# A minibinder against a Nocardioidaceae transposase

The target is a transposase from Nocardioidaceae, or possibly one domain of it: MAKALIGYMHSDLRTPHHLTAENARLRARVQELEQLVLNLKTENDSLLKAHAELLESSIQEMQPA

Its site is a long helical surface on which leucines and valines alternate with polar and charged residues. A 93-residue minibinder lays two helices along it.

Starting design: NPKKKKIKKLKKLIKILEKILQPIKTIKSEIKGLAKILDDLIDDEDDDDDDDDDKKEIKELKKKIKSIINIADDIIDELSKLLKDIKKELANQ

In silico complex, binder last:
């Protein structure tokens, strides 16, 4: 917790606190949504694989002997 | 009964696919709302000199948002096609 935001103690010609705080909030939300989407992509890939395996099983049953 | 087994598995896949599709659409809608917020921030900043870390951070977030939207669109498209294909296969049983 000791990572300092000491740059804000600098006289602020360019310390738009609205951008720093709002950017941090928006960045955190974007990262959270990115993680959710990537998790859903992994599940999507698993579903595509499960469907392909089901089709393979159907072909196998057409050639039983 | 192999046909009954296949039908059961197809129905299970449909149920899972339908459970996933709604959250992805909701996430896409939310991330588009964030893109609009970022557009509003850039509009306020465009009259300033185009020189800085603040605009760069916003532009990086917009790029990440666009990438996430593209991924969500791809997932929605693939799941919708798969759902349609599985429903068609089930109807042919």
């Amino acid at each position: 917790m000791a990572k300092a935001l000491i740059g804000y103690m600098h006289s602020d010609l360019r310390t738009p606190h609205h951008l720093t705080a709002e950017n941090a909030r928006l960045r955190a939300r974007v990262q959270e949504l990115e993680q959710l989407v990537l998790n859903l992509k992994t599940e999507n890939d698993s579903l595509l694989k499960a469907h392909a395996e089901l089709l393979e099983s159907s072909i196998q049953e057409m050639q039983p002997a | 009964n192999p046909k009954k087994k296949k039908i059961k598995k197809l129905k299970k896949l449909i149920k899972i696919l339908e459970k996933i599709l709604q959250p992805i659409k909701t996430i896409k809608s939310e991330i588009k709302g964030l893109a609009k917020i970022l557009d509003d921030l850039i509009d306020d900043e465009d009259d300033d000199d185009d020189d800085d870390d603040d605009k760069k951070e916003i532009k990086e977030l917009k790029k990440k948002i666009k990438s996430i939207i593209n991924i969500a669109d791809d997932i929605i498209d693939e799941l919708s096609k798969l759902l349609k294909d599985i429903k068609k296969e089930l109807a042919n049983q």

All structures and outcomes here are computed predictions, with no assay behind them. Each variant mutates the incumbent, the best binder so far, and its mutations are carried forward only if it ranks higher.

## L61D and K64F

On the binder's second helix, Leu61 rests against target Arg27 and Val30, while Lys64 touches target Val30 and forms a salt bridge with Glu34. The mutations likely make the binder far looser than the incumbent. No reliable complex emerges, perhaps because nonpolar packing and a charge pair are sacrificed together.

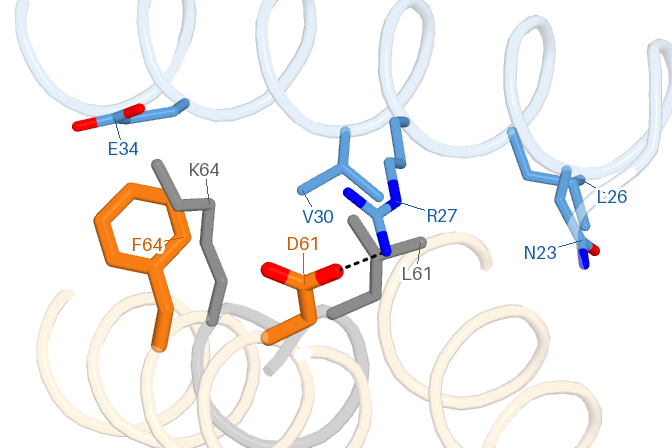
L61D and K64F, with old side chains gray and new ones orange, beside target Arg27, Val30 and Glu34 in blue. The close-ups each come from a single predicted structure, whose polar contacts are dashed; the discussion ignores those that don't recur across predictions.

## L10P and L13K

On the first helix, binder Leu10 meets target Leu54, and binder Leu13 meets target His51. With both replaced, the binder is predicted to underperform the incumbent. Its placement is uncertain. Proline may disturb the helix, although lysine's effect cannot be separated.

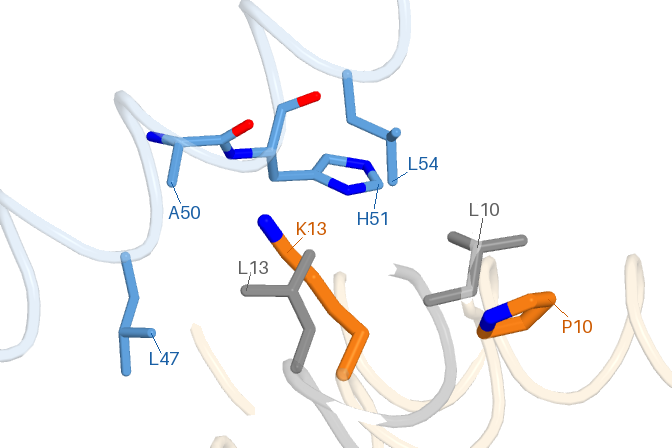
L10P and L13K near target His51 and Leu54.

## I68L

Binder Ile68, midway along the second helix, lies against target Glu34 and Val37. Leucine is predicted to help binding, and I68L is carried forward. It keeps both partners, while binder Ile58 and Ile75 gain target Asn23 and Leu40, respectively, and binder Ile27 loses target Leu33. Moving the side-chain branch away from the backbone may let the helix settle better.

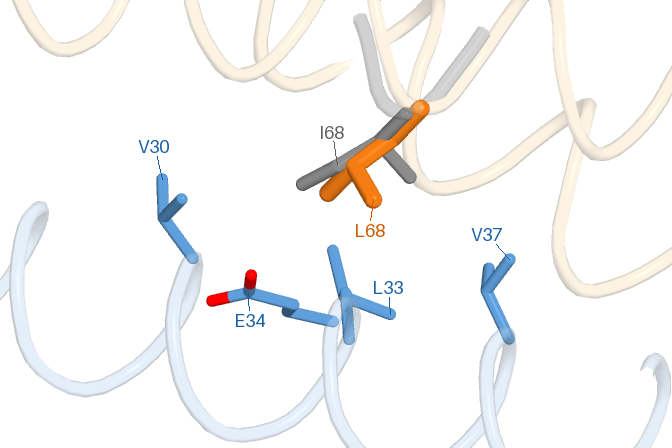
I68L beside target Glu34 and Val37.

## L34V and L82Y

Binder Leu34 contacts target Arg29 and Leu33; binder Leu82 contacts target Leu47, Leu48 and His51. The variant's computed binding is judged far worse than the incumbent's. Valine only grazes the target, while tyrosine gives up target Leu47 and hydrogen-bonds to the Ala52 backbone. Packing also thins elsewhere, which the new bond probably cannot offset.

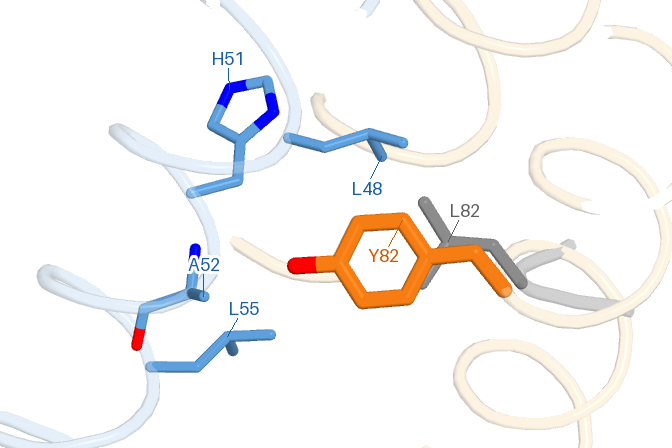
L82Y near target Leu48, His51 and Ala52, with the old binder overlaid on the new pose.

## L13I, L34M, L68Y and L79R

These binder leucines touch, in order, target His51, Arg29 with Leu33, Glu34 with Val37, and Asn44. Predicted recognition is much poorer than in the incumbent. Without a dependable structure the cause stays open, though a bulky ring and a charge may fit badly where leucines lay.

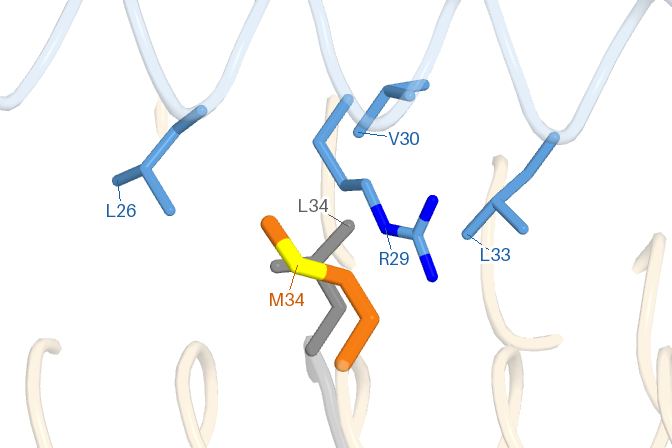
L34M among target Leu26, Arg29, Val30 and Leu33.

## P2K, K6S, K9N and I58L

Binder Pro2 grazes target Glu61, while binder Lys6, Lys9 and Ile58 meet target Ser58, Leu54 and Asn23, respectively. The set seems strongly unfavorable to modelled binding. No trustworthy arrangement results. Serine and asparagine may weaken the first helix, being shorter and poorer helix formers than lysine.

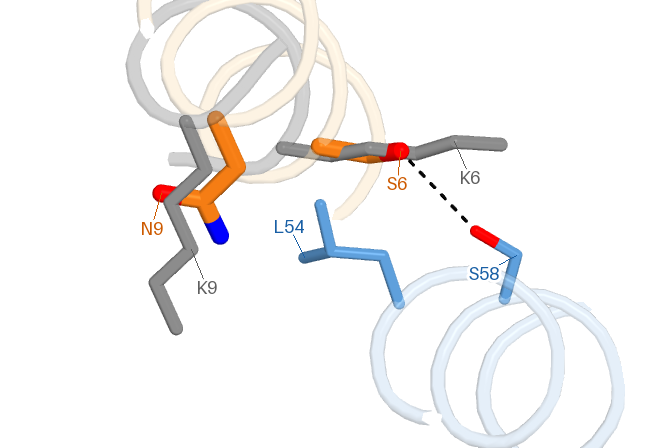
K6S and K9N near target Leu54 and Ser58.

## L10E

Binder Leu10 leans on target Leu54. L10E is expected to make the binder neither tighter nor looser, so the incumbent stays. Glutamate keeps the contact, and binder Leu79 gains target Leu47. The position is probably exposed enough for the methylenes to pack while the charge stays in water.

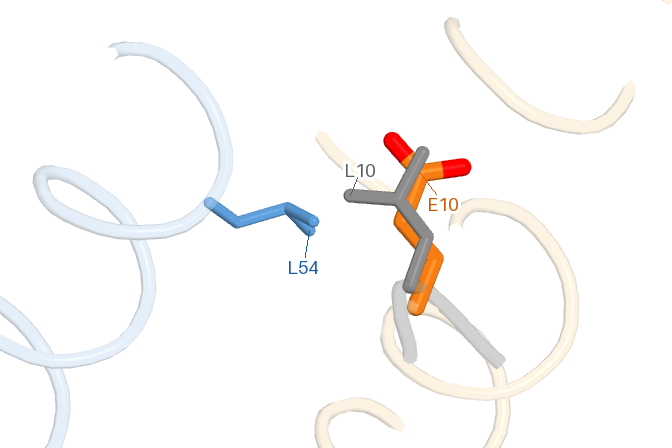
L10E beside target Leu54.

## L61M and E78Y

Binder Leu61 covers target Leu26, Arg27 and Val30, and binder Glu78 hydrogen-bonds to target Asn44. With these mutations, predicted binding falls far below the incumbent's. Methionine retains leucine's partners. Tyrosine lies against target Asn44 and Leu48 without the hydrogen bond, and binder Leu82 loses target Leu47 and Leu48, suggesting that the ring displaces useful packing.

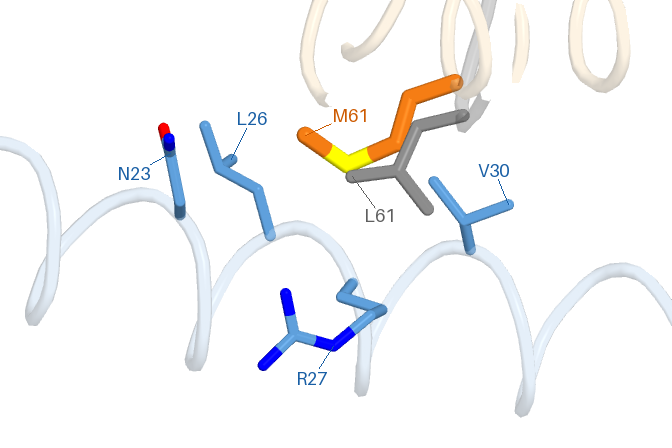
L61M near target Leu26, Arg27 and Val30.

## I31L, D54L, I58F and D85A

Binder Ile31 touches target Leu33, and binder Ile58 touches target Asn23. Binder Asp54 meets target Leu19 and makes a backbone hydrogen bond to Asn23, while binder Asp85 has no steady partner. The set is predicted to help binding and is carried forward.

Binder Leu31 and Phe58 keep the earlier partners, and binder Leu54 rests on target Leu19 and Asn23. More nonpolar cover here may outweigh losses elsewhere, including binder Glu57's salt bridge to target Arg27, but no single mutation can be credited.

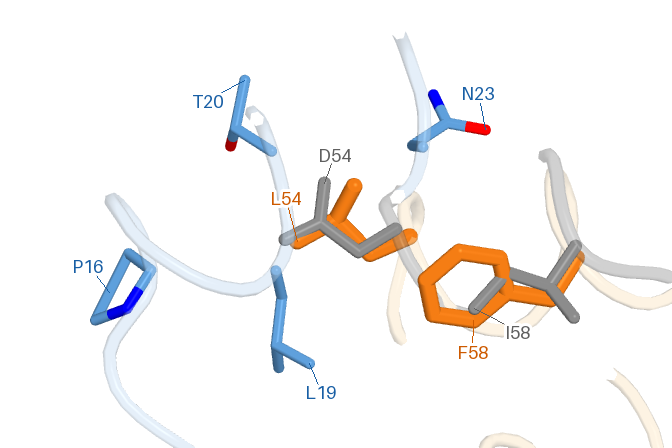
D54L and I58F beside target Leu19 and Asn23.

## S29A

Binder Ser29, on the first helix, makes no lasting target contact. Computed binding is judged about equivalent, and serine stays. Alanine likewise has no partner, which probably explains the tolerance, although binder Leu68 loses target Val37.

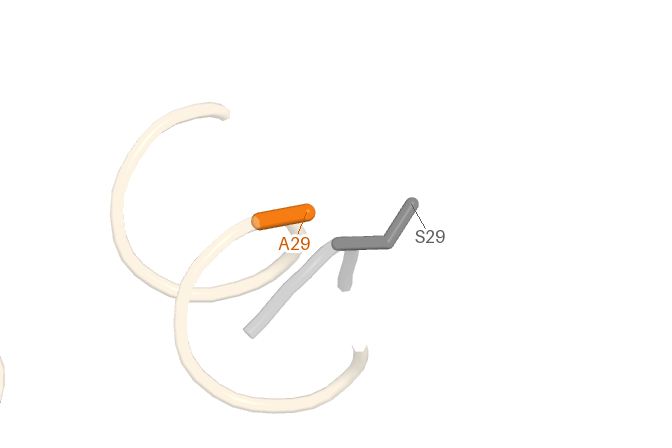
S29A, with no target residue close enough to draw.

## P23I, D44I, E57A and L61N

Binder Pro23 and Asp44 graze target Leu40 and Arg14, respectively. Binder Glu57 hydrogen-bonds to target Asn23, and binder Leu61 covers target Leu26, Arg27 and Val30. Modelled recognition is far poorer than in the incumbent. The new contacts are unresolved, but alanine cannot supply that hydrogen bond, and asparagine offers little nonpolar surface.

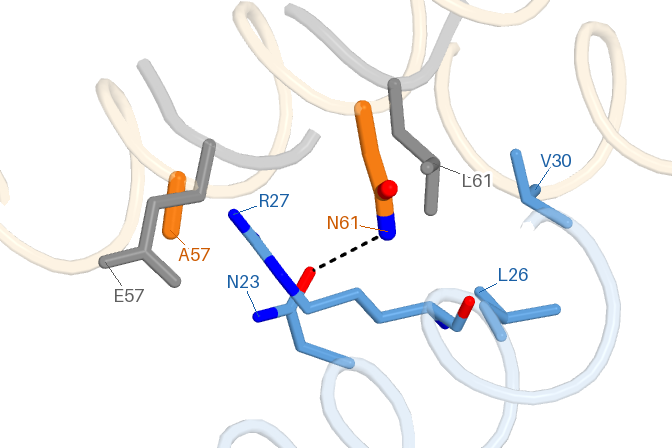
E57A and L61N near target Asn23, Leu26, Arg27 and Val30.

## L54K, E57D, K64L and I75G

Along the second helix, binder Leu54 and Glu57 engage the target's Leu19 and Asn23 patch, Lys64 its Val30 and Glu34, and Ile75 its Lys41 and Asn44. The combination seems highly unfavorable to predicted binding. The new Lys54, Asp57 and Gly75 scarcely reach the target, and Leu64 keeps only target Val30. The helix probably loosens at several points at once.

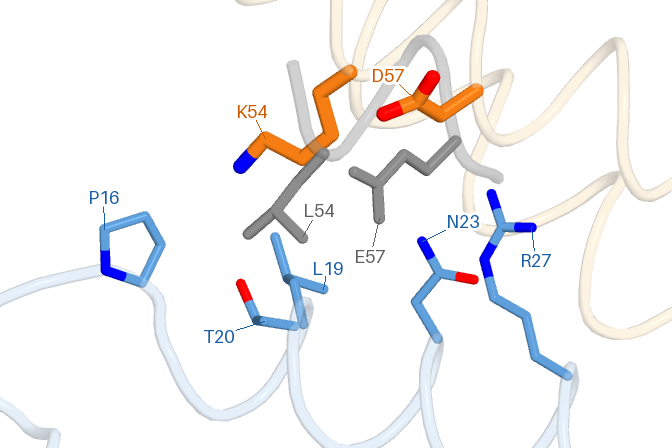
L54K and E57D near target Leu19, Asn23 and Arg27.

## L31Y

Binder Leu31, on the first helix, sits against target Leu33. L31Y is predicted to make a far looser binder. Tyrosine touches target Leu33 and Val37 and hydrogen-bonds to the backbone of Leu33 and Glu34, while binder Ile37 loses target Leu26. The added contacts do not explain the decline; the ring may be too large for this space.

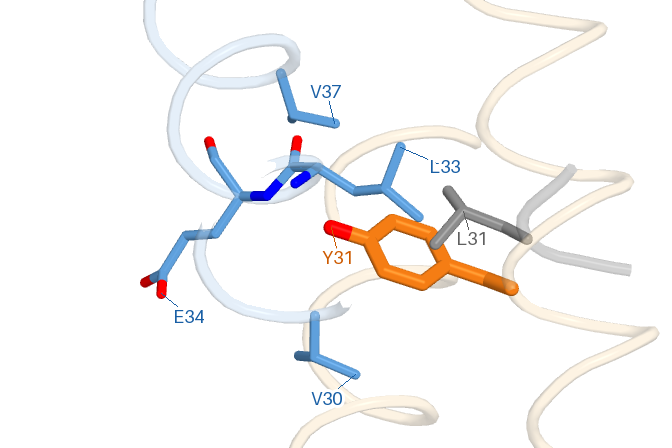
L31Y beside target Leu33, Glu34 and Val37.

## D44E and L61D

Binder Asp44 brushes target Arg14, and binder Leu61 spans target Leu26, Arg27 and Val30. With both mutations, the modelled binder greatly underperforms the incumbent. Glu44 finds no steady partner. Asp61 forms a salt bridge with target Arg27 but abandons Leu26 and Val30, suggesting that a short, charged side chain suits this partly nonpolar patch poorly.

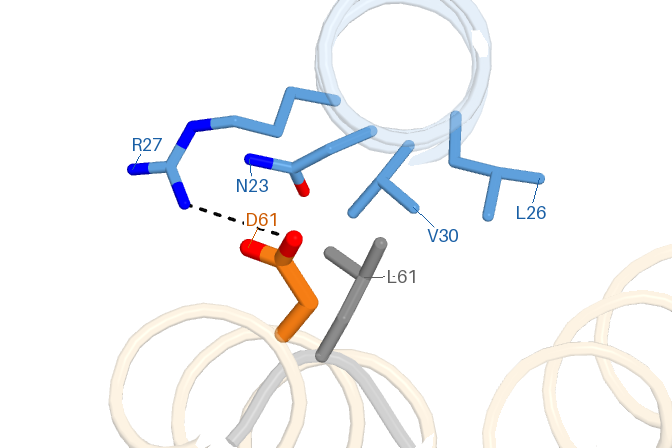
L61D near target Leu26, Arg27 and Val30.

## L31F and L41I

Binder Leu31 contacts target Leu33, while binder Leu41 skims target Leu19, Glu22 and Leu26. The pair is predicted to hurt binding severely. Phenylalanine adds target Val37 and isoleucine settles on target Glu22, but binder Glu57, Lys64 and Leu68 each lose an interaction. As with tyrosine, a ring at position 31 may crowd the interface.

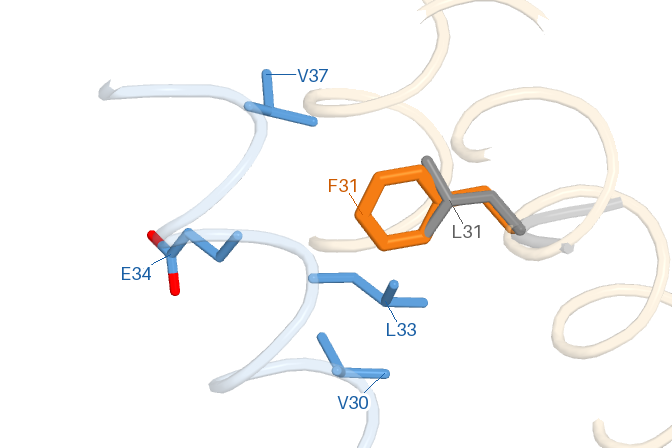
L31F beside target Leu33 and Val37.

## L13V and I65V

Binder Leu13 meets target His51, and binder Ile65 meets target Val30. Computed binding is judged far worse than the incumbent's. Val65 keeps its partner, but Val13 has none, and binder Lys6 and Leu10 lose target Ser58 and Leu54. Shortening residue 13 may loosen this end of the first helix.

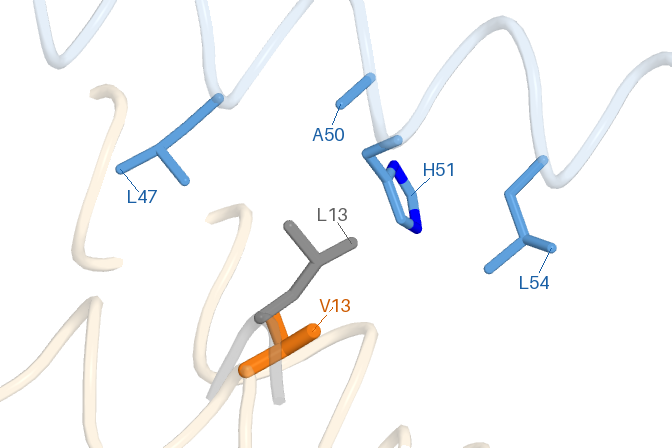
L13V near target Leu47, His51 and Leu54.

## K9L, L10H, E45F and L61Q

Binder Lys9 and Leu10 share target Leu54, binder Glu45 grazes target Leu19, and binder Leu61 covers target Leu26, Arg27 and Val30. Predicted recognition roughly equals that of the incumbent, which stays. The first three positions keep their partners, while glutamine holds only target Arg27. Either reduced packing at position 61 is tolerable or the other mutations compensate.

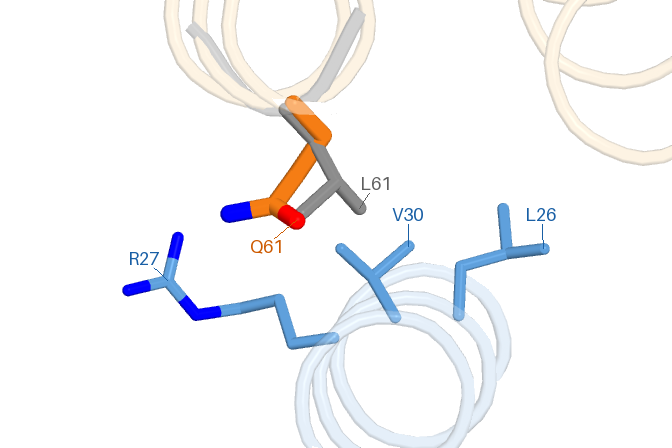
L61Q beside target Leu26, Arg27 and Val30.

## D44Y and K64D

Binder Asp44 lightly touches target Arg14; binder Lys64 lies on target Val30 and pairs with Glu34. The mutations seem very unfavorable to computed binding. Tyrosine contacts target Arg14 and Leu19 and hydrogen-bonds to the Arg14 backbone, but Asp64 disengages. Reversing the charge facing target Glu34 probably costs more than tyrosine returns.

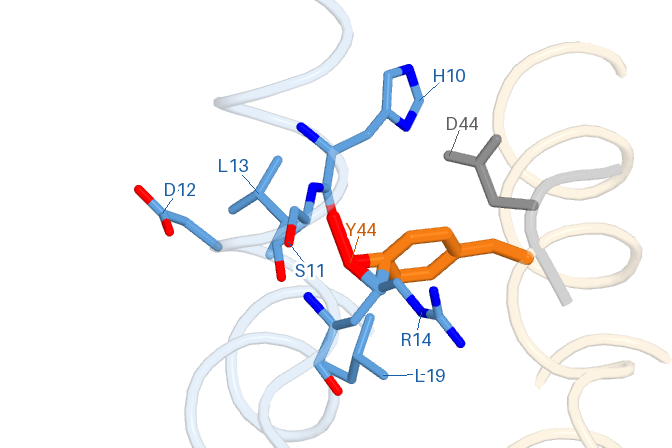
D44Y near target Arg14 and Leu19.

## L17N and L34M

On the first helix, binder Leu17 rests on target Leu47, while binder Leu34 skims target Leu26, Arg29, Val30 and Leu33. The pair is predicted to make a tighter binder and is carried forward.

Asparagine keeps target Leu47, and methionine settles against target Leu26, Arg29 and Val30. Binder Leu13, Ile20 and Pro23 gain contacts, though binder Ile37 loses target Leu26. Methionine's flexible reach may help, but it is never tested alone and also appears in an earlier, much poorer combination.

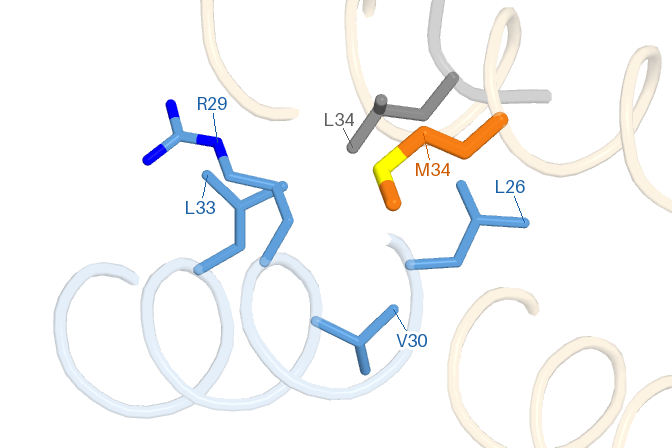
L34M among target Leu26, Arg29, Val30 and Leu33.

## The resulting design

The best design carries L17N, I31L, L34M, D54L, I58F, I68L and D85A. It is predicted to bind far better than the start, with a confidently modelled interface.

Final sequence: NPKKKKIKKLKKLIKINEKILQPIKTIKSELKGMAKILDDLIDDEDDDDDDDDLKKEFKELKKKIKSLINIADDIIDELSKLLKAIKKELANQ

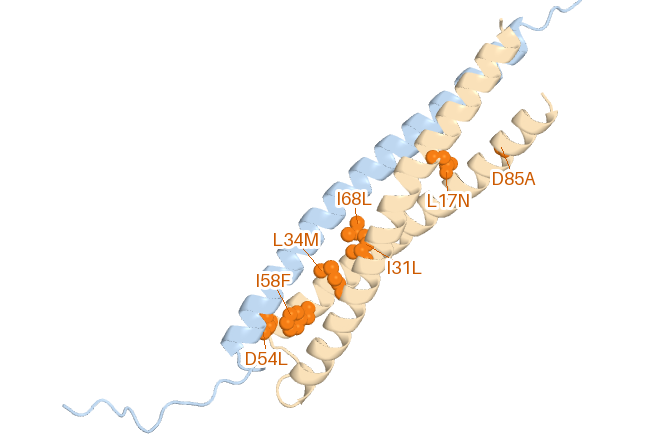
The final complex, with the target pale blue, the binder pale orange and side chains that differ from the start as orange spheres.

## What this target wants

The predictions favor a long, mostly aliphatic seam. At its center, binder Leu31, Met34, Leu61 and Leu68 cover the target from Leu26 to Val37, and leucine's advantage over isoleucine at 68 is the only gain isolated. At one end, nonpolar binder Leu54 and Phe58 cover target Leu19 and Asn23. Toward the other, binder Leu13, Ile20, Ile75 and Leu82 extend the seam to target His51.

The favored designs also keep polar anchors: binder Lys64 with target Glu34, binder Glu57 with target Asn23, and binder Glu78 with target Asn44. Binder positions 10 and 29 tolerate glutamate and alanine, respectively.

The clearest thing to avoid is an aromatic ring at binder position 31. Combined mutations also argue, less directly, against proline at 10, aspartate at 61, replacing Lys64, and shortening residues 13, 34 or 75. In these predictions, a new hydrogen bond or salt bridge is a poor exchange for packing along the seam.